# Antibody edits at a charged surface of KhtT

The chosen site on KhtT, a K(+)/H(+) antiporter subunit from Bacillota, posed a problem of mixed chemistry. Acidic, basic and amide side chains lay interspersed with hydrophobic ones, so an antibody Fv had to satisfy closely spaced groups with opposing preferences.

Target sequence: MINGKSEAQYQTIARDIASRIINNEWVENQMISGRSLLSSEYNVSPETIRRALALLSDMKVVSIKKNVGVYILSIDNAKRYLSAFDETKNQRDMQNELKQLIEKNSIINKRMHELLSMLIKSQNTISYIKSRFPDYEVKISSDSKLIGKNIGSIRFWQNTQATIIAIKRGQSVIISPGPDAELYENDTVVFVGSSSAVEKVHLYLNG

Starting Fv: VH: EVQLQQSGPELVKPGASVKISCKASGYTFTSFSMNWVKQSHGKNLEWIGLINPREGNIRYNQKFKGKATLTVDKSSRTAYMELLSLTSEDSAVYYCARFQYFGGNKHVWGAGTTVTVSS VL: DIQMTQTTSSLSASLGDRVTISCRASQDVISELHWYQQKPDGTVNLLIFYADNLQSGVPSRFSGSGSGTDYSLTISNLEQEDIATYFCQQSYGGPITFGGGTKLEIK

Co-folded model of the target and the binder:
């Protein structure tokens, strides 16, 4: 990783000099102070100032004449330099914001899964559902053809007349799984329906 | 360390002029322009202009052309602003400032000079 | 001239609050936008330069954001010492111009 302070400094100093030019601290064709004075004022090496002035010279903001000095060429080009610098910074800032938003979304998703797990472990939630809506369970055998498919794609209700209310997976329970929820080997499907649906569910999942 | 020391308060009559000073220390006086800012009613800030001490070139906010005159004395490292034909609208606090955004404690304002124009 | 507008002229907030002060330019100032704090005694300090760069020695609870014509200063975890008036200032074009200021008071 490059030392961001040193590399950023000469670019930021070039921006600062361009800003001073557009605010009329120097006028076109004026010779500006030498590298040693600018080095002292910015508290950086003369080489850092040279790199900053080179950036401005490349954009025709200044002209560097060896053994003569540095001249202001164009205030308009100083504005163009600042616009180009701003565009690059804005692109970098947008990339950083996107990265932060991705990280925040990951944290939110993790917390949502934690809360769901805690609700699944709540005996009151499961007990209330069972007391009001008798439910049935069928375990998906390891040779089921439905492993890896999601609930929506298998048309579970249409084929069984039962409604899935949870999937038990190891020590966790997925309450009210959406149509995108995938069926894994050894999942237990918890559903409600008539007693006759139990056989249909068993045959559909494992037959 | 960069410091800007401004002259003290002025009580002046309408129609008169006043000259306020700003003595700089802690930097090479000729390397940076001196800016002047007016603050009216303790809130509204207006940029008056700048003077480049090396070349003597001056930029005025058009609003203050004819009202303010900026000068420097390089030997005493002092910038001056003279306000002409004073009216009650010129009653304000006037700041000198060195505008350097990057570079730490080198963006410095003076403490301000209060000018009061009394009838 | 580029007009700088701070629509909120005064704010009242509690210690520990997060506040945001807005500044709008009449045209794109390409992040040539700076924030100042003026203490009640008149002292003016640069807080933020080039839209989002924190000045040396300024507490990290201050931050700046924005681009184009819309800029913001955010103060997180408000402290008693933050009682001040806050100004934005553009350095992009024409005469340097300032916003009208936002006075911050702590309840």
């Amino acid at each position: 990783m490059i030392n961001g302070k040193s590399e950023a400094q000469y670019q930021t100093i070039a921006r600062d000099i361009a800003s001073r030019i557009i605010n009329n601290e120097w006028v076109e064709n004026q010779m500006i102070s030498g590298r040693s004075l600018l080095s002292s004022e910015y508290n950086v090496s003369p080489e850092t100032i040279r790199r900053a002035l080179a950036l401005l010279s490349d954009m025709k903001v200044v002209s560097i004449k060896k053994n003569v000095g540095v001249y202001i060429l164009s205030i308009d080009n100083a504005k163009r330099y600042l616009s180009a610098f701003d565009e690059t910074k804005n692109q970098r800032d947008m990339q950083n914001e996107l990265k932060q938003l991705i990280e925040k979304n990951s944290i939110i998703n993790k917390r949502m899964h934690e809360l769901l797990s805690m609700l699944i472990k709540s005996q009151n939630t499961i007990s209330y559902i069972k007391s009001r809506f008798p439910d049935y369970e069928v375990k998906i055998s390891s040779d089921s053809k439905l492993i890896g498919k999601n609930i929506g794609s298998i048309r579970f209700w249409q084929n069984t007349q039962a409604t899935i209310i949870a999937i038990k997976r190891g020590q966790s329970v997925i309450i009210s799984p959406g149509p995108d929820a995938e069926l894994y080997e050894n999942d237990t499907v918890v559903f409600v329906g008539s007693s006759s649906a139990v056989e249909k569910v068993h045959l559909y999942l494992n037959g | 360390e960069v410091q800007l020391q401004q002259s003290g308060p002025e009580l002046v009559k309408p129609g008169a002029s006043v000259k306020i000073s700003c003595k700089a220390s802690g930097y090479t006086f000729t390397s940076f322009s001196m800016n002047w800012v007016k603050q009216s009613h303790g809130k509204n800030l207006e940029w008056i202009g700048l003077i480049n001490p090396r070349e003597g070139n001056i930029r005025y906010n058009q609003k203050f052309k004819g009202k303010a005159t900026l000068t420097v004395d390089k030997s005493s490292r002092t910038a001056y602003m003279e306000l002409l034909s004073l009216t009650s609208e010129d009653s304000a606090v006037y700041y000198c400032a060195r505008f350097q955004y990057f570079g730490g404690n080198k963006h410095v304002w003076g403490a301000g000079t209060t000018v009061t124009v009394s009838s | 001239d580029i007009q700088m507008t701070q629509t909120t002229s005064s704010l009242s907030a509690s210690l520990g609050d997060r506040v945001t002060i807005s500044c709008r330019a009449s045209q794109d100032v390409i992040s040539e936008l700076h924030w100042y704090q003026q203490k009640p005694d008149g002292t003016v300090n640069l807080l933020i330069f080039y839209a989002d760069n924190l000045q040396s020695g300024v507490p990290s609870r201050f931050s700046g954001s924005g681009s184009g014509t819309d800029y913001s200063l955010t103060i997180s975890n408000l402290e008693q010492e933050d009682i001040a008036t806050y100004f934005c200032q553009q350095s992009y074009g024409g005469p340097i111009t300032f916003g009208g200021g936002t006075k911050l008071e702590i309840k």

All structures and binding outcomes here were predicted computationally, and none was measured in an assay. Each step tested one edit against the baseline, the best design up to that point. Binder residues are marked HC (heavy chain) or LC (light chain), and unmarked residues belong to the target. Numbering is sequential along each chain.

## Heavy-chain loops CDR-H1 and CDR-H3

The first step changed HC serine 33 to arginine and was far inferior by the score. The serine had rested against Glu25 and hydrogen-bonded to it through its own backbone. Arginine might have paired with that acid, but no reliable binding pose emerged, possibly for lack of room.

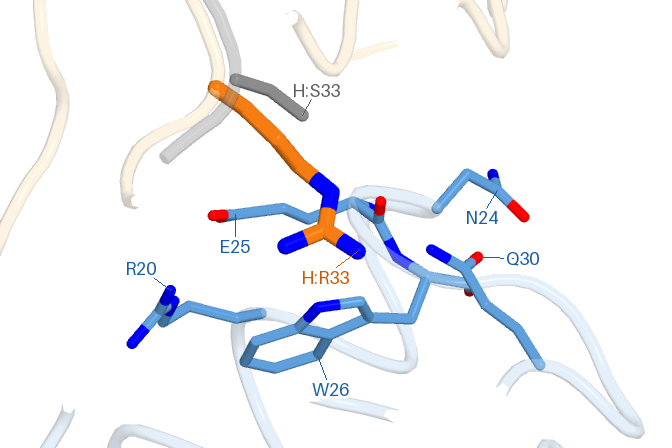
HC serine 33 to arginine, overlaid on the baseline pose near Arg20, Asn24 and Glu25, with the old side chain gray, the new one orange and target residues blue. These views use one predicted model apiece and draw its polar contacts as dashes; only those that persist from model to model count as bonds in the text.

Changing HC tyrosine 101 to isoleucine underperformed in silico. The tyrosine had only grazed Asp16, yet the variant could not be placed with confidence. So marginal a contact did not explain the loss, although the ring may have supported the shape of CDR-H3.

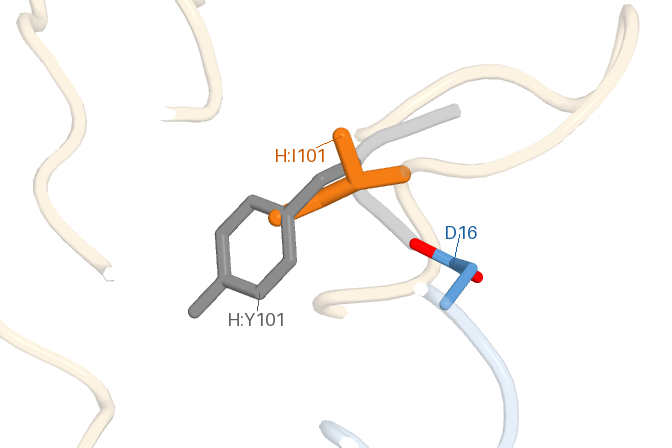
HC tyrosine 101 to isoleucine, overlaid on the baseline pose beside Asp16.

HC phenylalanine 99 to arginine was predicted to be advantageous and entered the baseline. Neither side chain made a consistent target contact at this stage, and HC Lys106 lost a hydrogen bond to the Ser40 backbone. The contacts therefore left the gain unexplained.

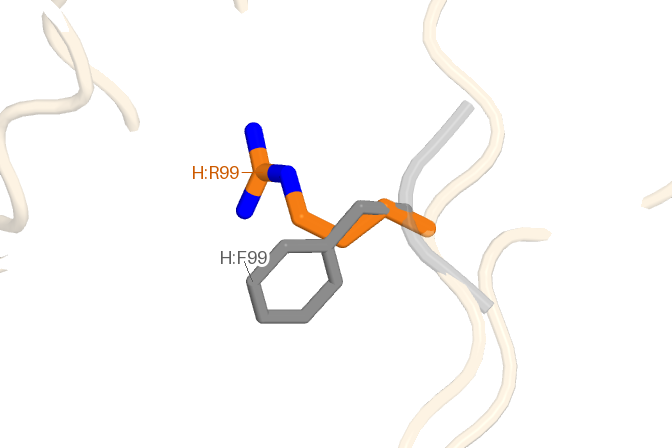
HC phenylalanine 99 to arginine, with no target residue near enough to be drawn.

## The surface from Ser19 to Asn24

LC tyrosine 92 to arginine underperformed by a wide margin in silico. The CDR-L3 tyrosine had lightly touched Ile22 and Lys79, whereas the variant had no dependable pose. A positive charge was plausibly a poor match for a hydrocarbon side chain and a lysine.

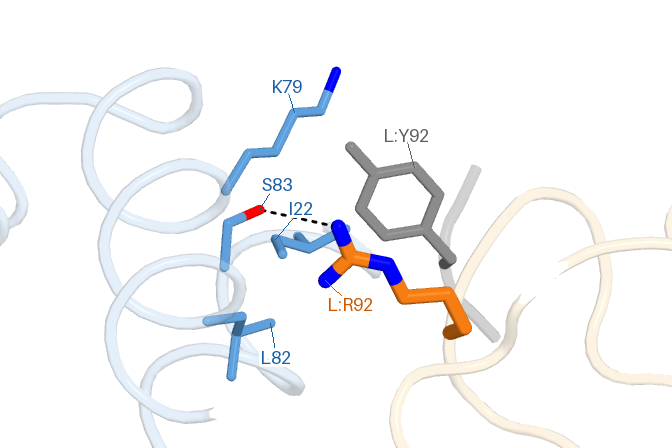
LC tyrosine 92 to arginine, near Ile22, Lys79, Leu82 and Ser83.

Replacing HC arginine 59 with phenylalanine was predicted to be severely damaging. This CDR-H2 arginine had lain against Asn24, and with the ring in its place the binding mode became uncertain. A flexible, polar side chain probably suited the amide better.

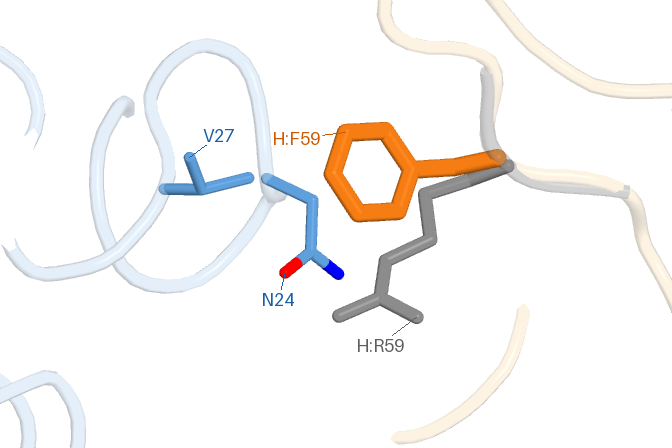
HC arginine 59 to phenylalanine, overlaid on the baseline pose near Asn24 and Val27.

The next step, LC isoleucine 96 to tryptophan, outperformed the baseline in silico and was carried forward. Isoleucine had scarcely reached Asn23, while tryptophan hydrogen-bonded to it, and LC Glu32 gained packing against Ile22. The indole offered both greater reach and an NH donor, which likely suited this polar partner.

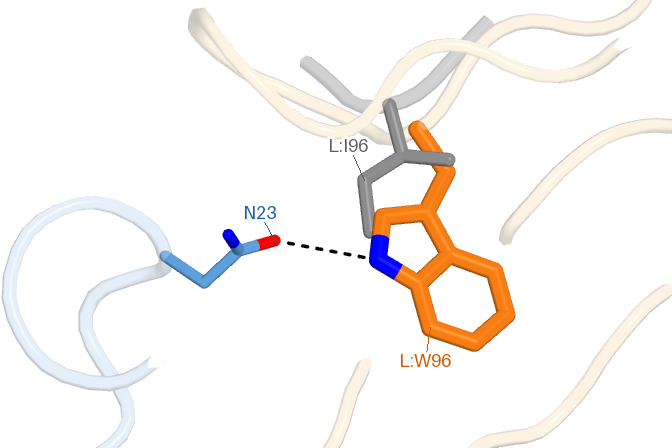
LC isoleucine 96 to tryptophan, beside Asn23.

Returning HC arginine 99 to phenylalanine was far inferior by the score. In the baseline that now included LC Trp96, the arginine hydrogen-bonded to Ser19 and Asn23 and lay against Arg20. Phenylalanine could supply neither bond, which may explain why the revertant lacked a convincing pose.

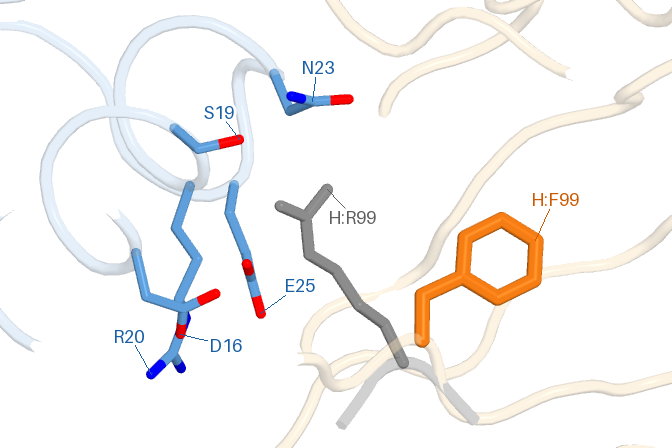
HC arginine 99 to phenylalanine, overlaid on the baseline pose near Ser19, Arg20 and Asn23.

## The CDR1 serines and CDR-H2

LC serine 31 to asparagine was predicted to be damaging. Serine had hydrogen-bonded to Asp86 and, through its backbone, to Arg15. Asparagine kept only the Asp86 bond, suggesting that the larger amide shifted the backbone away from Arg15.

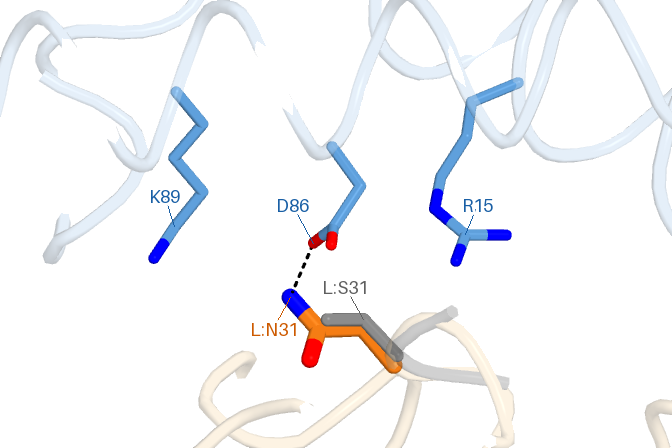
LC serine 31 to asparagine, near Arg15, Asp86 and Lys89.

Changing HC serine 33 to tyrosine underperformed heavily in silico. The serine had sat against Glu25, and the variant yielded no trustworthy pose. Arginine and tyrosine differed in charge but shared bulk, so limited space was the simplest inference.

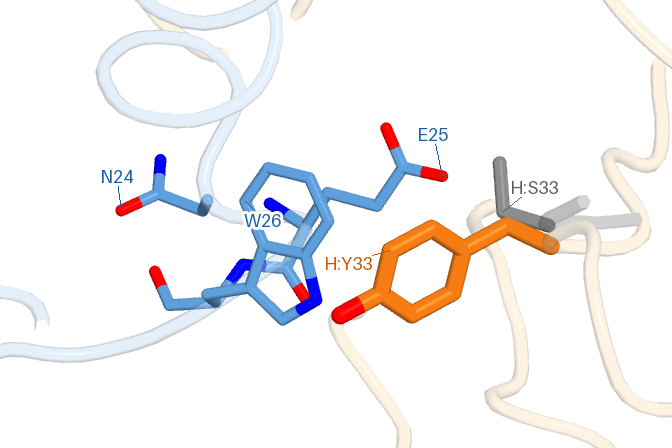
HC serine 33 to tyrosine, overlaid on the baseline pose near Asn24, Glu25 and Trp26.

HC serine 31 to arginine was inferior by the score. Serine had packed and hydrogen-bonded with Glu41, while its backbone bonded to Arg20. Arginine exchanged all of this for a hydrogen bond to Ser40 and formed no salt bridge with Glu41, perhaps because it overreached. Elsewhere, LC Tyr92 lost its packing with Ile22, and LC Asp28 came close to the similarly charged Asp86.

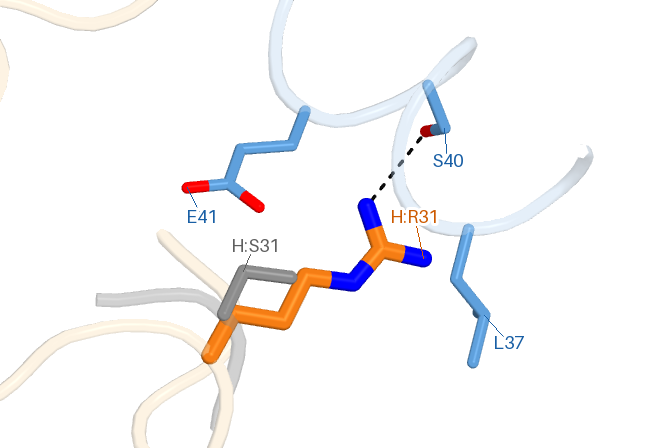
HC serine 31 to arginine, near Leu37, Ser40 and Glu41.

HC glutamate 55 to tyrosine was superior by the score and joined the baseline. Glutamate had contacted only Gln30. Tyrosine lay against Trp26, Gln30 and Ile32 and hydrogen-bonded to the Ser33 backbone. Its ring probably covered this partly hydrophobic patch better than a carboxylate could, while its hydroxyl retained polar character.

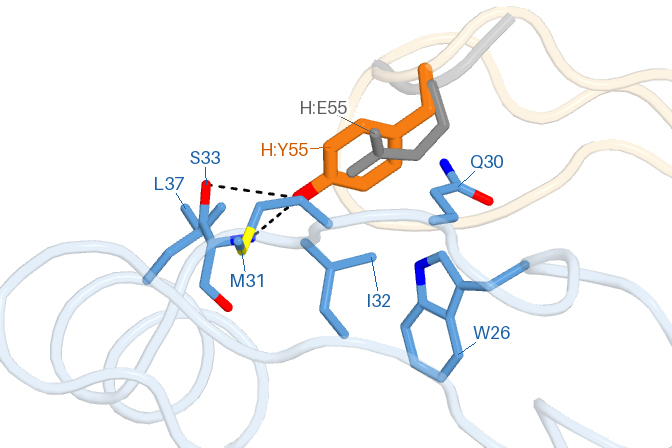
HC glutamate 55 to tyrosine, near Trp26, Gln30, Ile32 and Ser33.

## CDR-H3 along the target helix

The edit of HC arginine 99 to threonine was predicted to be highly damaging. The arginine now formed a salt bridge with Glu25, hydrogen-bonded to Ser19 and packed against Ser19 and Arg20. The threonine variant had no credible pose, suggesting that a short hydroxyl side chain could not replace the reach and charge.

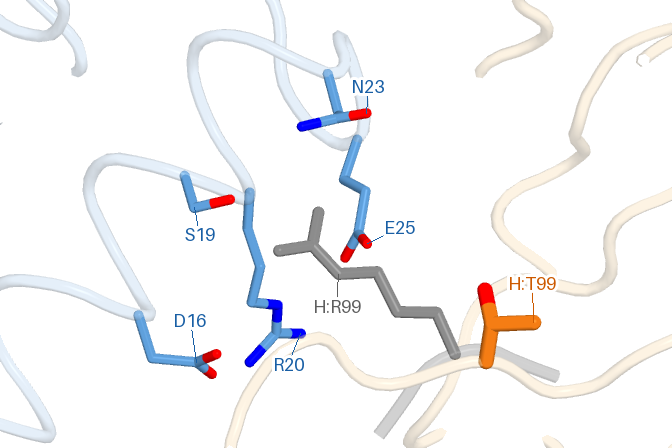
HC arginine 99 to threonine, overlaid on the baseline pose near Ser19, Arg20 and Glu25.

HC arginine 99 to valine underperformed sharply in silico. Valine could provide neither the Glu25 salt bridge nor the Ser19 hydrogen bond, and its complex was again poorly defined. Aromatic, small polar and small aliphatic residues had all trailed arginine, pointing to a preference for a long, cationic donor.

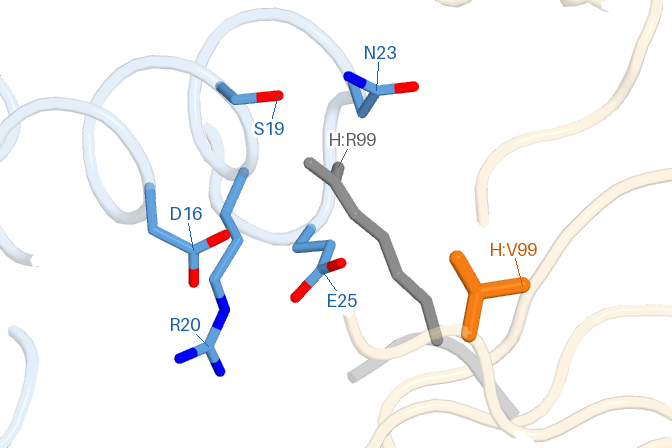
HC arginine 99 to valine, overlaid on the baseline pose near Ser19, Arg20 and Glu25.

Enlarging HC phenylalanine 102 to tryptophan was far inferior by the score. Phenylalanine had nestled among Ile2, Thr12, Asp16 and Tyr42, but tryptophan retained only Thr12. HC Asn57 also lost its hydrogen bond to the Glu25 backbone. The indole was apparently too large for the same seat.

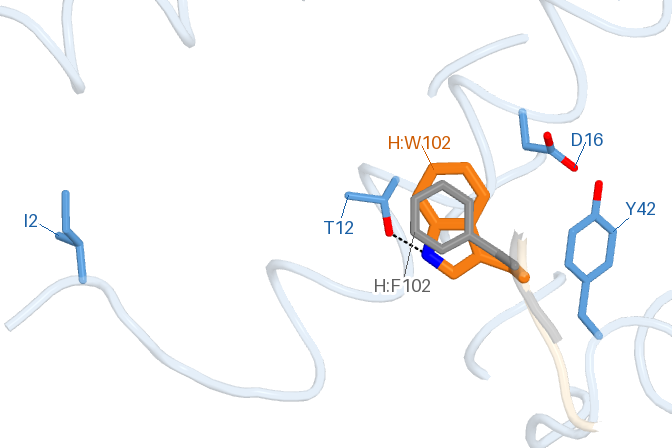
HC phenylalanine 102 to tryptophan, near Ile2, Thr12, Asp16 and Tyr42.

## The light chain near Asp86 and Lys89

LC aspartate 52 to threonine underperformed in silico. This CDR-L2 aspartate had formed salt bridges with Lys5 and Lys89, despite lying near Asp93. Threonine removed the like-charge pairing but made only a hydrogen bond to Lys89, so the two bridges seemed to outweigh the repulsion.

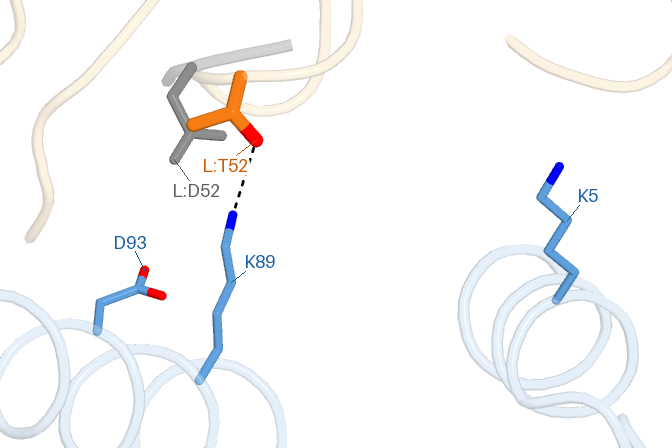
LC aspartate 52 to threonine, near Lys5, Lys89 and Asp93.

LC serine 31 to aspartate was predicted to be strongly damaging. Aspartate preserved the backbone bond to Arg15 and gained a salt bridge with Lys89. However, it replaced the hydrogen bond to Asp86 with a close approach of two negative charges, which probably cost more than the bridge returned.

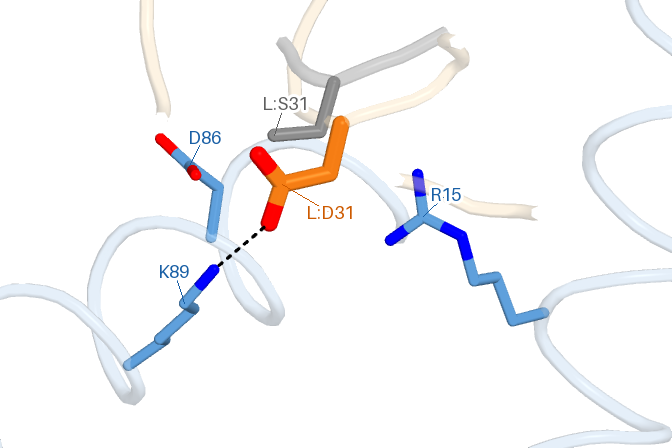
LC serine 31 to aspartate, near Arg15, Asp86 and Lys89.

## The resulting interface

The best design carried three edits: HC phenylalanine 99 to arginine, LC isoleucine 96 to tryptophan and HC glutamate 55 to tyrosine. It was far superior to the starting Fv by the score, and its interface was predicted with confidence.

Final Fv: VH: EVQLQQSGPELVKPGASVKISCKASGYTFTSFSMNWVKQSHGKNLEWIGLINPRYGNIRYNQKFKGKATLTVDKSSRTAYMELLSLTSEDSAVYYCARRQYFGGNKHVWGAGTTVTVSS VL: DIQMTQTTSSLSASLGDRVTISCRASQDVISELHWYQQKPDGTVNLLIFYADNLQSGVPSRFSGSGSGTDYSLTISNLEQEDIATYFCQQSYGGPWTFGGGTKLEIK

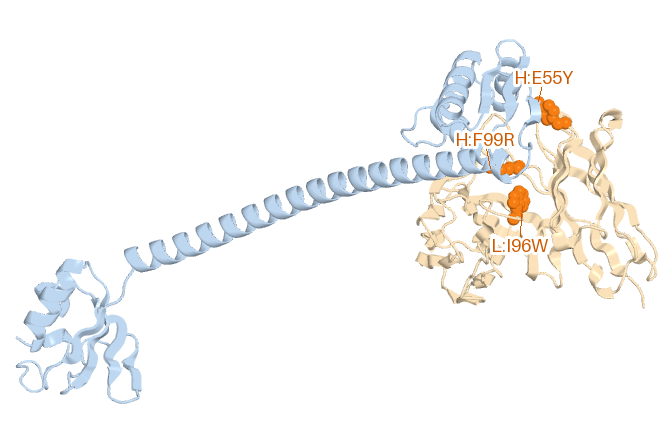
The whole final complex, with the target pale blue, the binder pale orange and side chains that differ from the start as orange spheres.

The predictions favored a long, cationic donor at HC 99 for Ser19 and Glu25, a tryptophan donor at LC 96 for Asn23, and tyrosine at HC 55 for the patch around Trp26 and Ile32. They also favored keeping phenylalanine at HC 102, aspartate at LC 52 between the two lysines, arginine at HC 59, and tyrosines at HC 101 and LC 92. LC Glu32 and LC Tyr50 engaged Arg15 and Ser19 in the final model, although neither was varied.

Small serines were preferred at HC 31, HC 33 and LC 31, where they sat close to Glu41, Glu25 and Asp86, respectively. The features predicted to be worth avoiding were extra bulk at those serines or at HC 102, a negative charge beside Asp86, and a positive charge beside Ile22 and Lys79.